Student: The target is a bacterial (S)-ureidoglycine aminohydrolase cupin domain-containing protein.

Target sequence: MAISVTSACPQSTINELGIRQWPIWTCEASTFPWTYAEQETCLLLEGEVTVKPEGGKPVRFGAGDLVVFPAGMSCIWEVHQAVRKHYRFG

Starting minibinder: NALERLKEILKKFKKGEYLKYQSEAIELAYEVAANLNISEEDVEELADEFNRVIGGSQVAYVLREKWKEAHQ

Predicted structure:
């Protein structure tokens, strides 16, 4: 499975999924590993990020994007500008 | 003891060796949060220590979230 990015996520999608009620995660510019036991769906409110999956091509995304990270993926996050996002696992 | 090992790994993280120990640290964080009688104060302090080394620390995230799940 690959990282999915919906650029400039439509407002209707945000409303249908109830994304504004999901918890918020923030992160300053930094580089760190993440291993996904579960799928994560997130909507970036602020930030600029590159994520490089192990064995895959880097994916870049930013504010306004809806991003889905598949379960079972290990990756490196490179946060270029501080992130504020809604997120949900599962 | 999972807590002692996780604290040892924190020292490795402080030296920049987080990629090598990340998977083990995540497994230990689950165990610490779920299987040990650690207080909320102690889990928050440990999570804060990981966040001070790595702003987006998955270890810190797991510690906080799994503690809440195990103790609600």
């Amino acid at each position: 499975m690959a990282i999915s990015v919906t650029s400039a996520c439509p407002q209707s999608t945000i409303n249908e999924l109830g994304i504004r009620q999901w918890p918020i995660w923030t992160c300053e510019a930094s580089t760190f590993p993440w291993t996904y036991a579960e799928q994560e769906t997130c909507l970036l409110l602020e930030g600029e990020v590159t994520v490089k999956p192990e064995g895959g091509k880097p994916v870049r995304f930013g504010a306004g994007d809806l991003v889905v990270f598949p379960a079972g993926m290990s990756c490196i996050w490179e946060v270029h500008q501080a992130v504020r996002k809604h997120y949900r696992f599962g | 003891n999972a807590l002692e090992r996780l604290k040892e790994i924190l020292k490795k993280f402080k030296k920049g060796e987080y990629l090598k120990y990340q998977s083990e640290a995540i497994e230990l964080a689950y165990e610490v949060a779920a299987n040990l009688n650690i207080s909320e104060e102690d889990v928050e302090e440990l999570a804060d220590e990981f966040n001070r080394v790595i702003g987006g620390s998955q270890v810190a995230y797991v510690l906080r979230e799994k503690w809440k799940e195990a103790h609600q």

All structures and binding outcomes here come from computed models of the complex, not from measurements.

True or false: with Gly55Pro, the binder is predicted to bind less well than the starting design.

Tutor: True, far less well. The binder's loop residue Gly55 grazes the target's Cys27 and Ser30, and with proline no reliable complex emerges. Proline restricts the backbone, perhaps in a way this design cannot accommodate. Gly55 stays.

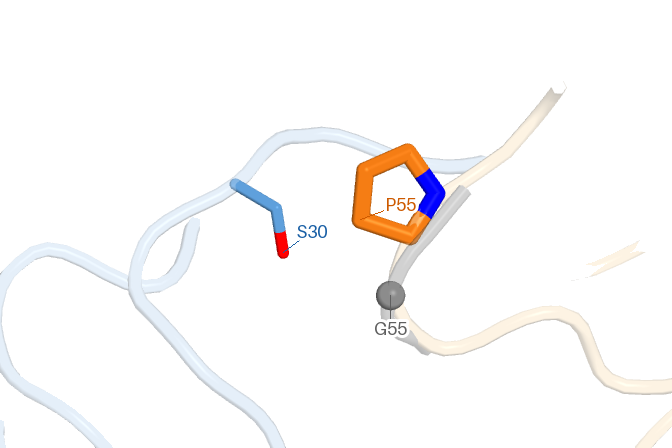
Gly55Pro near target Ser30, with the old residue in gray, the new one in orange and the target in blue. The close-ups each come from a single predicted structure, whose polar contacts are dashed; only those that persist from model to model count as bonds in the text.

Student: Hypothetically, would Gly56Met make binding worse or better?

Tutor: Worse, by prediction. Gly56, in the same loop, lightly touches the target's Trp25, Cys27, Ser30, Phe32 and Trp34. Methionine leaves the binder's placement uncertain, possibly because there is little room for a side chain.

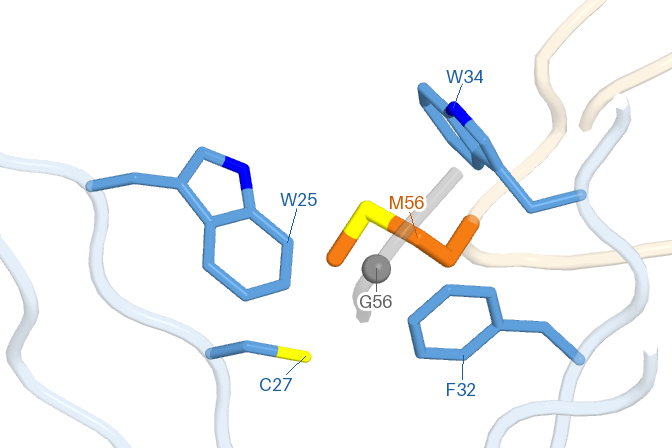
Gly56Met with target Trp25, Cys27, Phe32 and Trp34.

Student: If the binder carried Leu19Met, would binding get stronger?

Tutor: No, it is expected to stay about the same. Leu19, in the binder's second helix, rests against the target's Pro33. Methionine keeps that contact and also reaches the target's Ile76, but the extra reach brings no evident gain, so leucine stays.

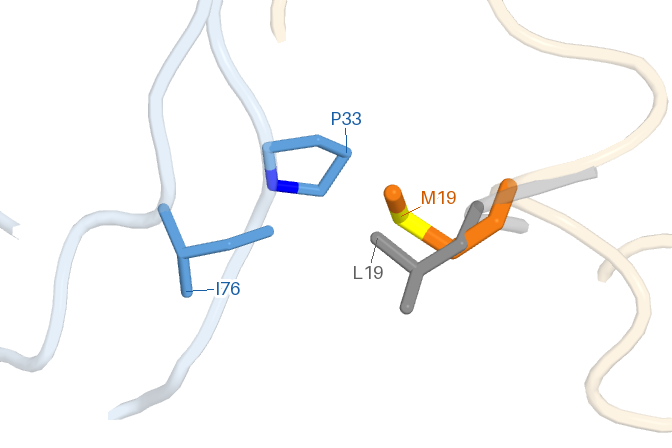
Leu19Met with target Pro33 and Ile76.

Student: Is the Ser57Thr mutant worse at binding than the starting design?

Tutor: Yes, it is predicted to be much worse. Ser57, in the binder's loop, only brushes the target's Trp34, yet threonine leaves no dependable binding arrangement. Its added methyl group may crowd the loop or change its preferred shape.

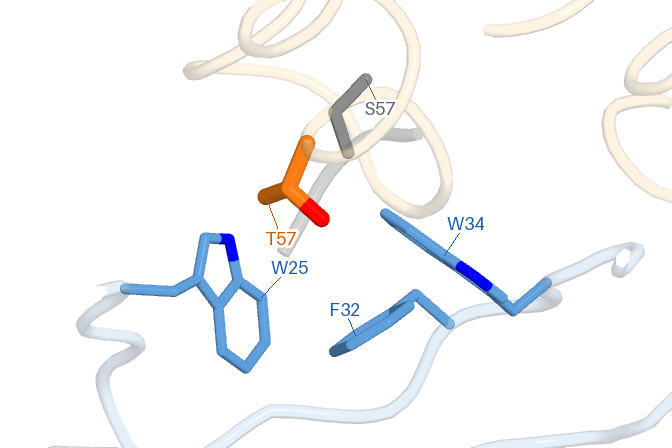
Ser57Thr with target Trp25, Phe32 and Trp34.

Student: Would the binder bind better or worse after Tyr61Trp?

Tutor: Better, in the model. Tyr61, in the binder's fourth helix, lies against an aromatic patch formed by the target's Trp34, Tyr87 and Phe89. Tryptophan keeps those contacts and adds a hydrogen bond to Tyr87. Its larger ring system probably covers the patch more fully while offering a polar NH. This becomes the best design so far.

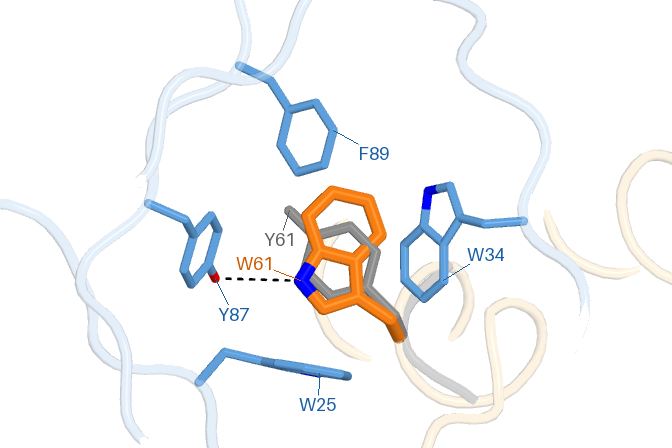
Tyr61Trp with target Trp25, Trp34, Tyr87 and Phe89.

Student: Comment on whether adding Gln22His favours or disfavours binding.

Tutor: It favours predicted binding. Gln22, in the binder's second helix, hydrogen-bonds to the backbone of the target's Pro33 in the starting design, but only leans on that residue once Trp61 is present. Histidine keeps the packing and forms a hydrogen bond to the target's Thr35. A flat ring with polar nitrogens seems suited to both jobs. His22 is carried forward with Trp61.

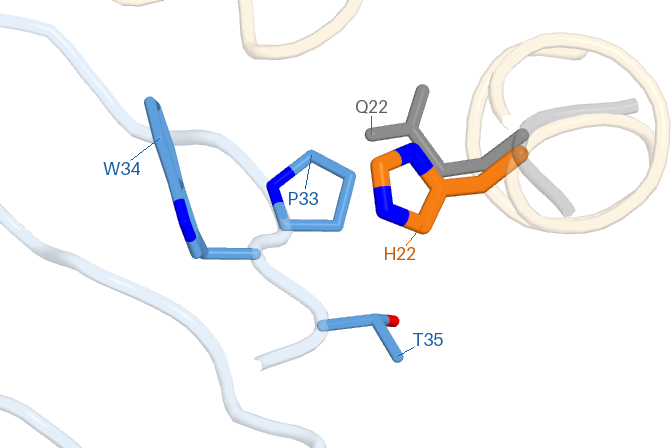
Gln22His with target Pro33, Trp34 and Thr35.

Student: True or false: with His22Ile, the binder no longer binds as well as the best design so far.

Tutor: True, predicted binding falls sharply. Isoleucine still meets the target's Pro33, but its hydrocarbon side chain cannot keep the hydrogen bond to Thr35. Packing alone appears insufficient here.

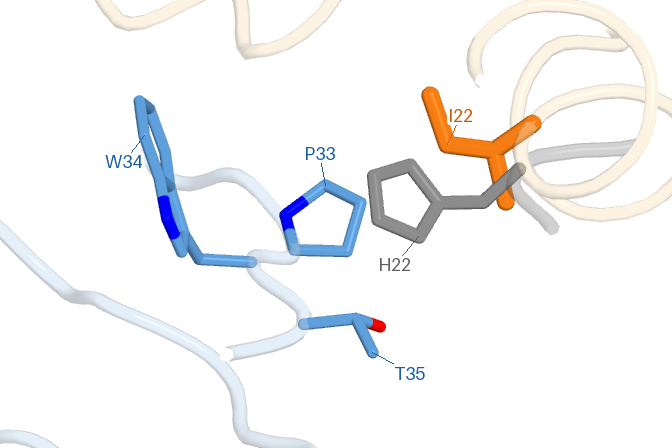
His22Ile with target Pro33, Trp34 and Thr35.

Student: Would Gly56Tyr, hypothetically, make this binder worse or better?

Tutor: Far worse, according to the prediction. Where glycine skims the surface, tyrosine presses against the target's Cys27, Glu28, Ser30 and Phe32 and hydrogen-bonds to the Glu28 backbone. Contacts also appear elsewhere, including a hydrogen bond from binder Ser23 to target Ser74. These gains do not explain the decline, and they show that more contacts need not mean a better design.

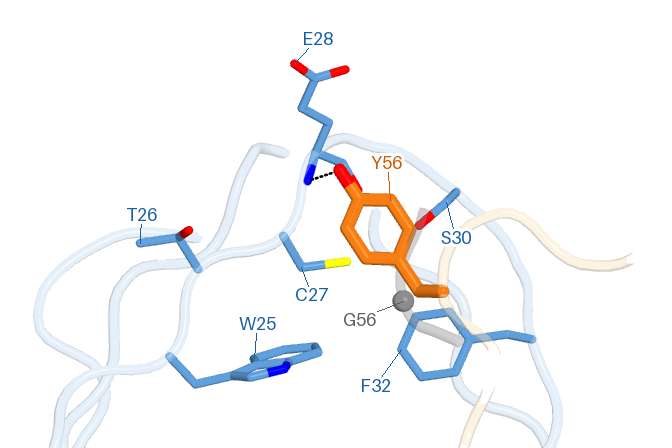
Gly56Tyr with target Trp25, Thr26, Cys27, Glu28, Ser30 and Phe32.

Student: If the binder carried Gln58Asn, would it bind more strongly?

Tutor: No, binding is expected to weaken greatly. Gln58, in the binder's fourth helix, lies against the target's Trp34 and hydrogen-bonds to the backbone of Thr35. With asparagine, the binder cannot be placed reliably. It has the same amide on a chain one carbon shorter, which suggests that reach matters.

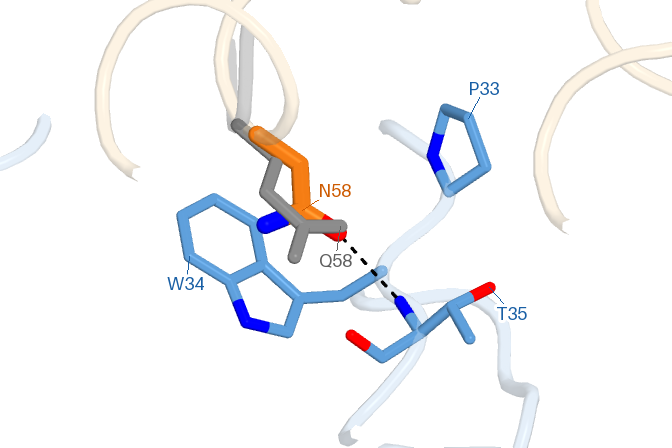
Gln58Asn with target Pro33, Trp34 and Thr35.

Student: Is the Gln58Tyr mutant worse at binding than the best design so far?

Tutor: Yes, far worse in the model, with no trustworthy complex. A bulky, rigid ring probably cannot reproduce the way glutamine fits between the target's Trp34 and the Thr35 backbone.

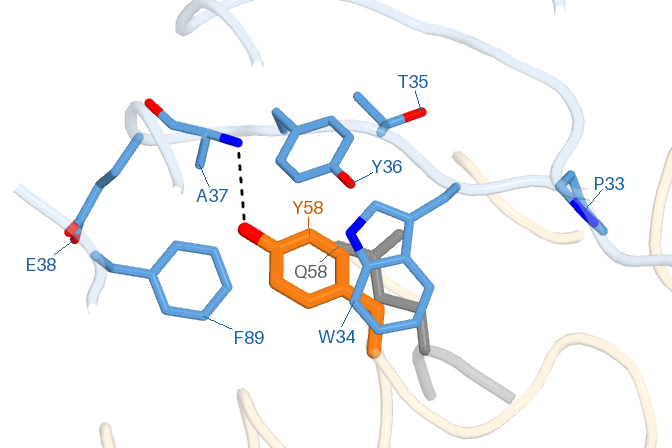
Gln58Tyr with target Pro33 through Glu38, and Phe89.

Student: Would binding be better or worse after His22Val?

Tutor: Much worse, as modelled. Like isoleucine, valine retains the contact with the target's Pro33 and loses the hydrogen bond to Thr35. Both also branch close to the backbone, which may suit this helix poorly, so the lost bond may not be the only cost.

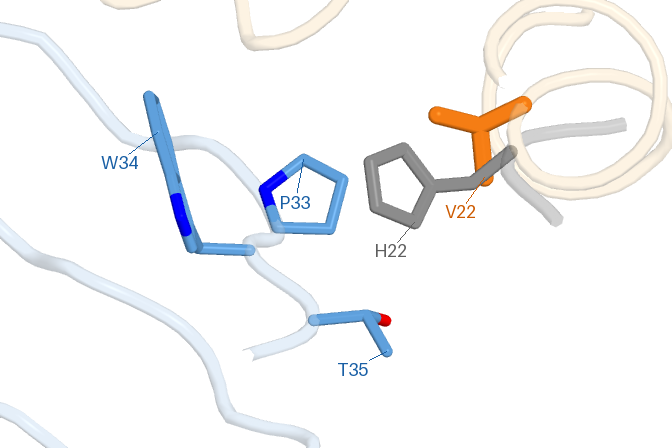
His22Val with target Pro33, Trp34 and Thr35.

Student: Does Gly55Pro favour or disfavour binding when made in the best design so far?

Tutor: It favours binding in this prediction. Glycine's faint contacts with the target's Cys27 and Ser30 give way to proline packing against Glu28 and Ser30. The same mutation is strongly unfavourable in the starting design, which lacks Tyr61Trp + Gln22His. Those changes may settle the binder so that a stiffer loop helps, though their separate roles are untested. Pro55 is kept alongside them.

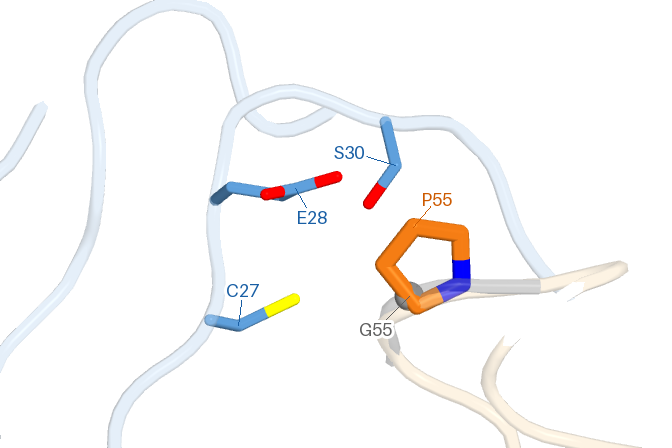
Gly55Pro with target Cys27, Glu28 and Ser30.

Student: True or false: with Gln58Glu, the binder binds less well than the best design so far.

Tutor: True, the predicted loss is large, and the binding arrangement becomes uncertain. Glutamate has nearly glutamine's shape, but it is negatively charged and lacks the amide NH2. That suggests the target's Thr35 backbone needs a hydrogen-bond donor, or that charge is unwelcome beside Trp34.

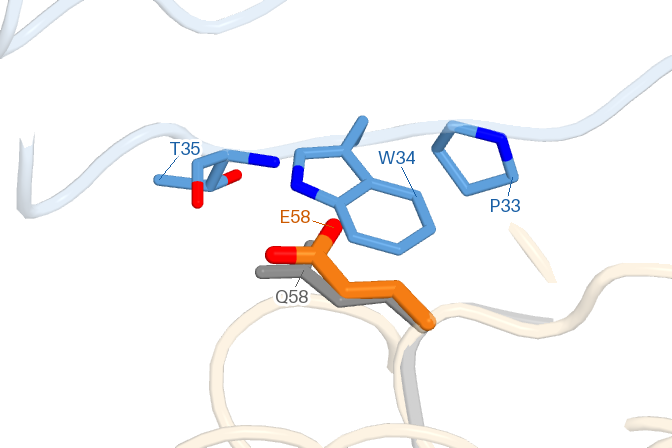
Gln58Glu laid onto the earlier design's pose, with target Pro33, Trp34 and Thr35.

Student: Suppose the mutation is Gln58Met. Worse or better?

Tutor: Far worse, by prediction, and without a convincing complex. Methionine is flexible and similar in length, so it could in principle lie against the target's Trp34. It has no amide, however, to replace the hydrogen bond to the Thr35 backbone.

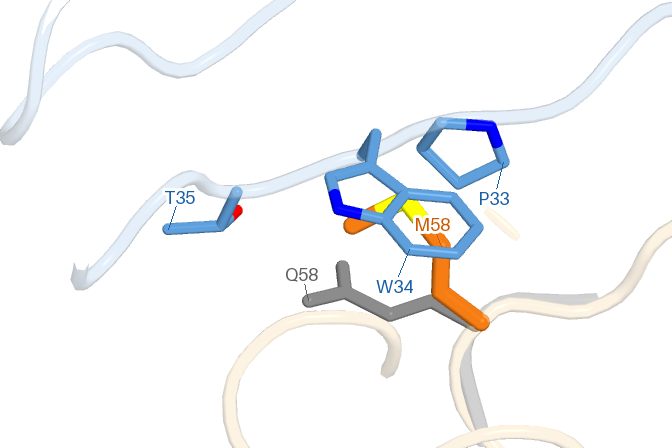
Gln58Met overlaid on the earlier design's pose, with target Pro33, Trp34 and Thr35.

Student: With Gln58Arg, would binding get stronger?

Tutor: No, it is predicted to weaken severely, again with no reliable placement. Arginine can donate hydrogen bonds, but it is longer and positively charged. Taken together, the replacements suggest that this site needs a neutral amide at glutamine's reach.

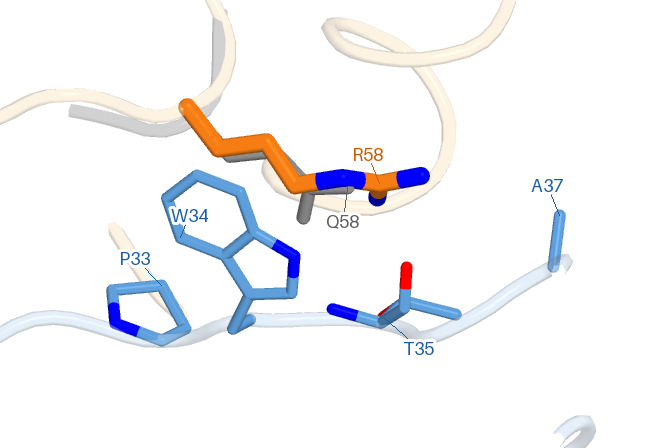
Gln58Arg laid onto the earlier design's pose, with target Pro33, Trp34, Thr35 and Ala37.

Student: Is the Trp61Leu mutant worse at binding than the best design so far?

Tutor: Yes, computed binding is much worse, and the complex is poorly defined. Leucine is hydrophobic but smaller, with neither an aromatic face for the target's Trp34, Tyr87 and Phe89 nor a polar group for bonding to Tyr87. Hydrophobicity alone seems inadequate for this patch.

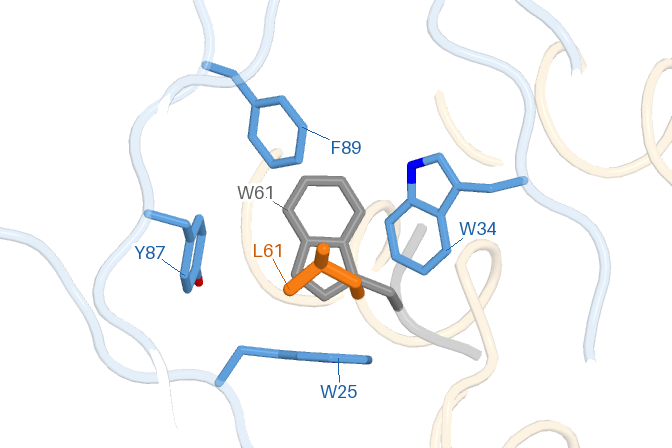
Trp61Leu with target Trp25, Trp34, Tyr87 and Phe89.

Student: Would the binder bind better or worse after Gly56Glu?

Tutor: Far worse, the model suggests. Glutamate makes fuller contact than glycine with the target's Cys27 and Phe32, but the binder's Ile54 loses Phe32, and its Pro55 loses Glu28 and Ser30. New contacts elsewhere, such as binder Tyr30 against target Ala37, do not compensate. As methionine and tyrosine also fare poorly, the loop probably depends on glycine's small size or backbone freedom.

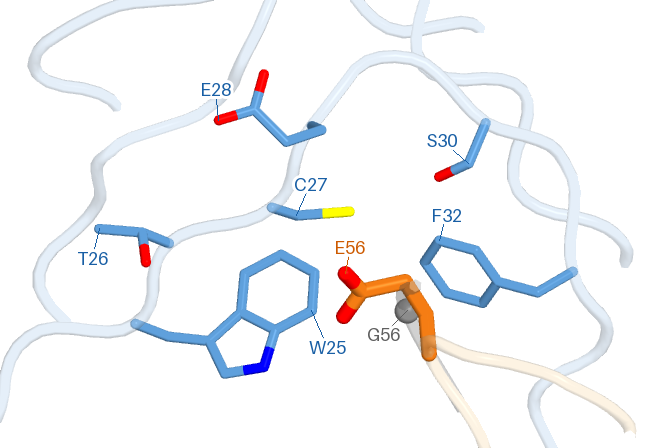
Gly56Glu with target Trp25, Thr26, Cys27, Glu28, Ser30 and Phe32.

Student: Comment on whether Ile54Arg favours or disfavours binding.

Tutor: It disfavours predicted binding. Ile54, in the binder's loop, sits against the target's Phe32, whereas arginine hydrogen-bonds to the backbone of the target's Thr31, and the binder shifts. Its Ser23 gains hydrogen bonds to target Thr35 and Ser74, but His22 loses its bond to Thr35 and Pro55 loses its packing. The hydrophobic contact may help hold the binder in position, so isoleucine stays.

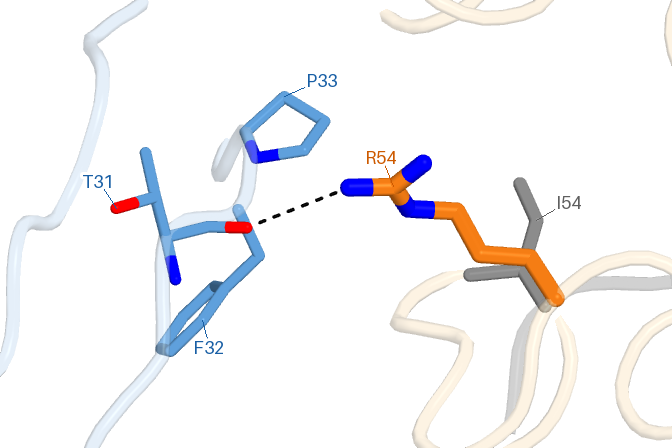
Ile54Arg, with the old binder laid onto the new pose, beside target Thr31, Phe32 and Pro33.

Student: Which design is best overall?

Tutor: The one carrying Gln22His + Gly55Pro + Tyr61Trp. It is predicted to bind far better than the starting design, and its interface is modelled with confidence.

Final sequence: NALERLKEILKKFKKGEYLKYHSEAIELAYEVAANLNISEEDVEELADEFNRVIPGSQVAWVLREKWKEAHQ

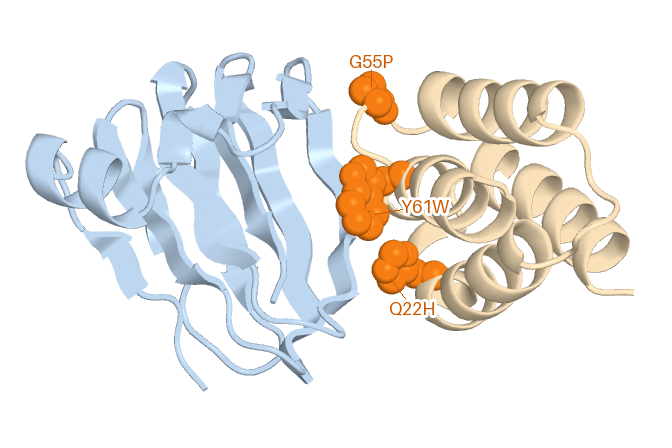
The whole final complex, with the target in pale blue, the binder in pale orange and the side chains that differ from the start as orange spheres.

Student: What does this target want from a binder?

Tutor: The predictions favour packing against the target's strands, supported by well-placed hydrogen bonds. Binder position 61 does best with tryptophan, which covers the target's Trp34, Tyr87 and Phe89 and bonds to Tyr87. Position 58 calls for glutamine, lying on Trp34 and bonding to the Thr35 backbone. Position 22 prefers histidine, which meets Pro33 and bonds to Thr35.

Around these, the binder's Tyr18 and Leu19 cover the target's Pro33, with methionine about as good at 19, and hydrophobic Ile54 meets Phe32. Proline at 55 helps in the design that already has His22 and Trp61, but harms the starting one.

The predictions argue against any of the tested replacements for Gln58, branched hydrophobic residues at 22, leucine at 61 and arginine at 54. They also favour leaving Gly56 and Ser57 small, even though those residues make so little contact with the target.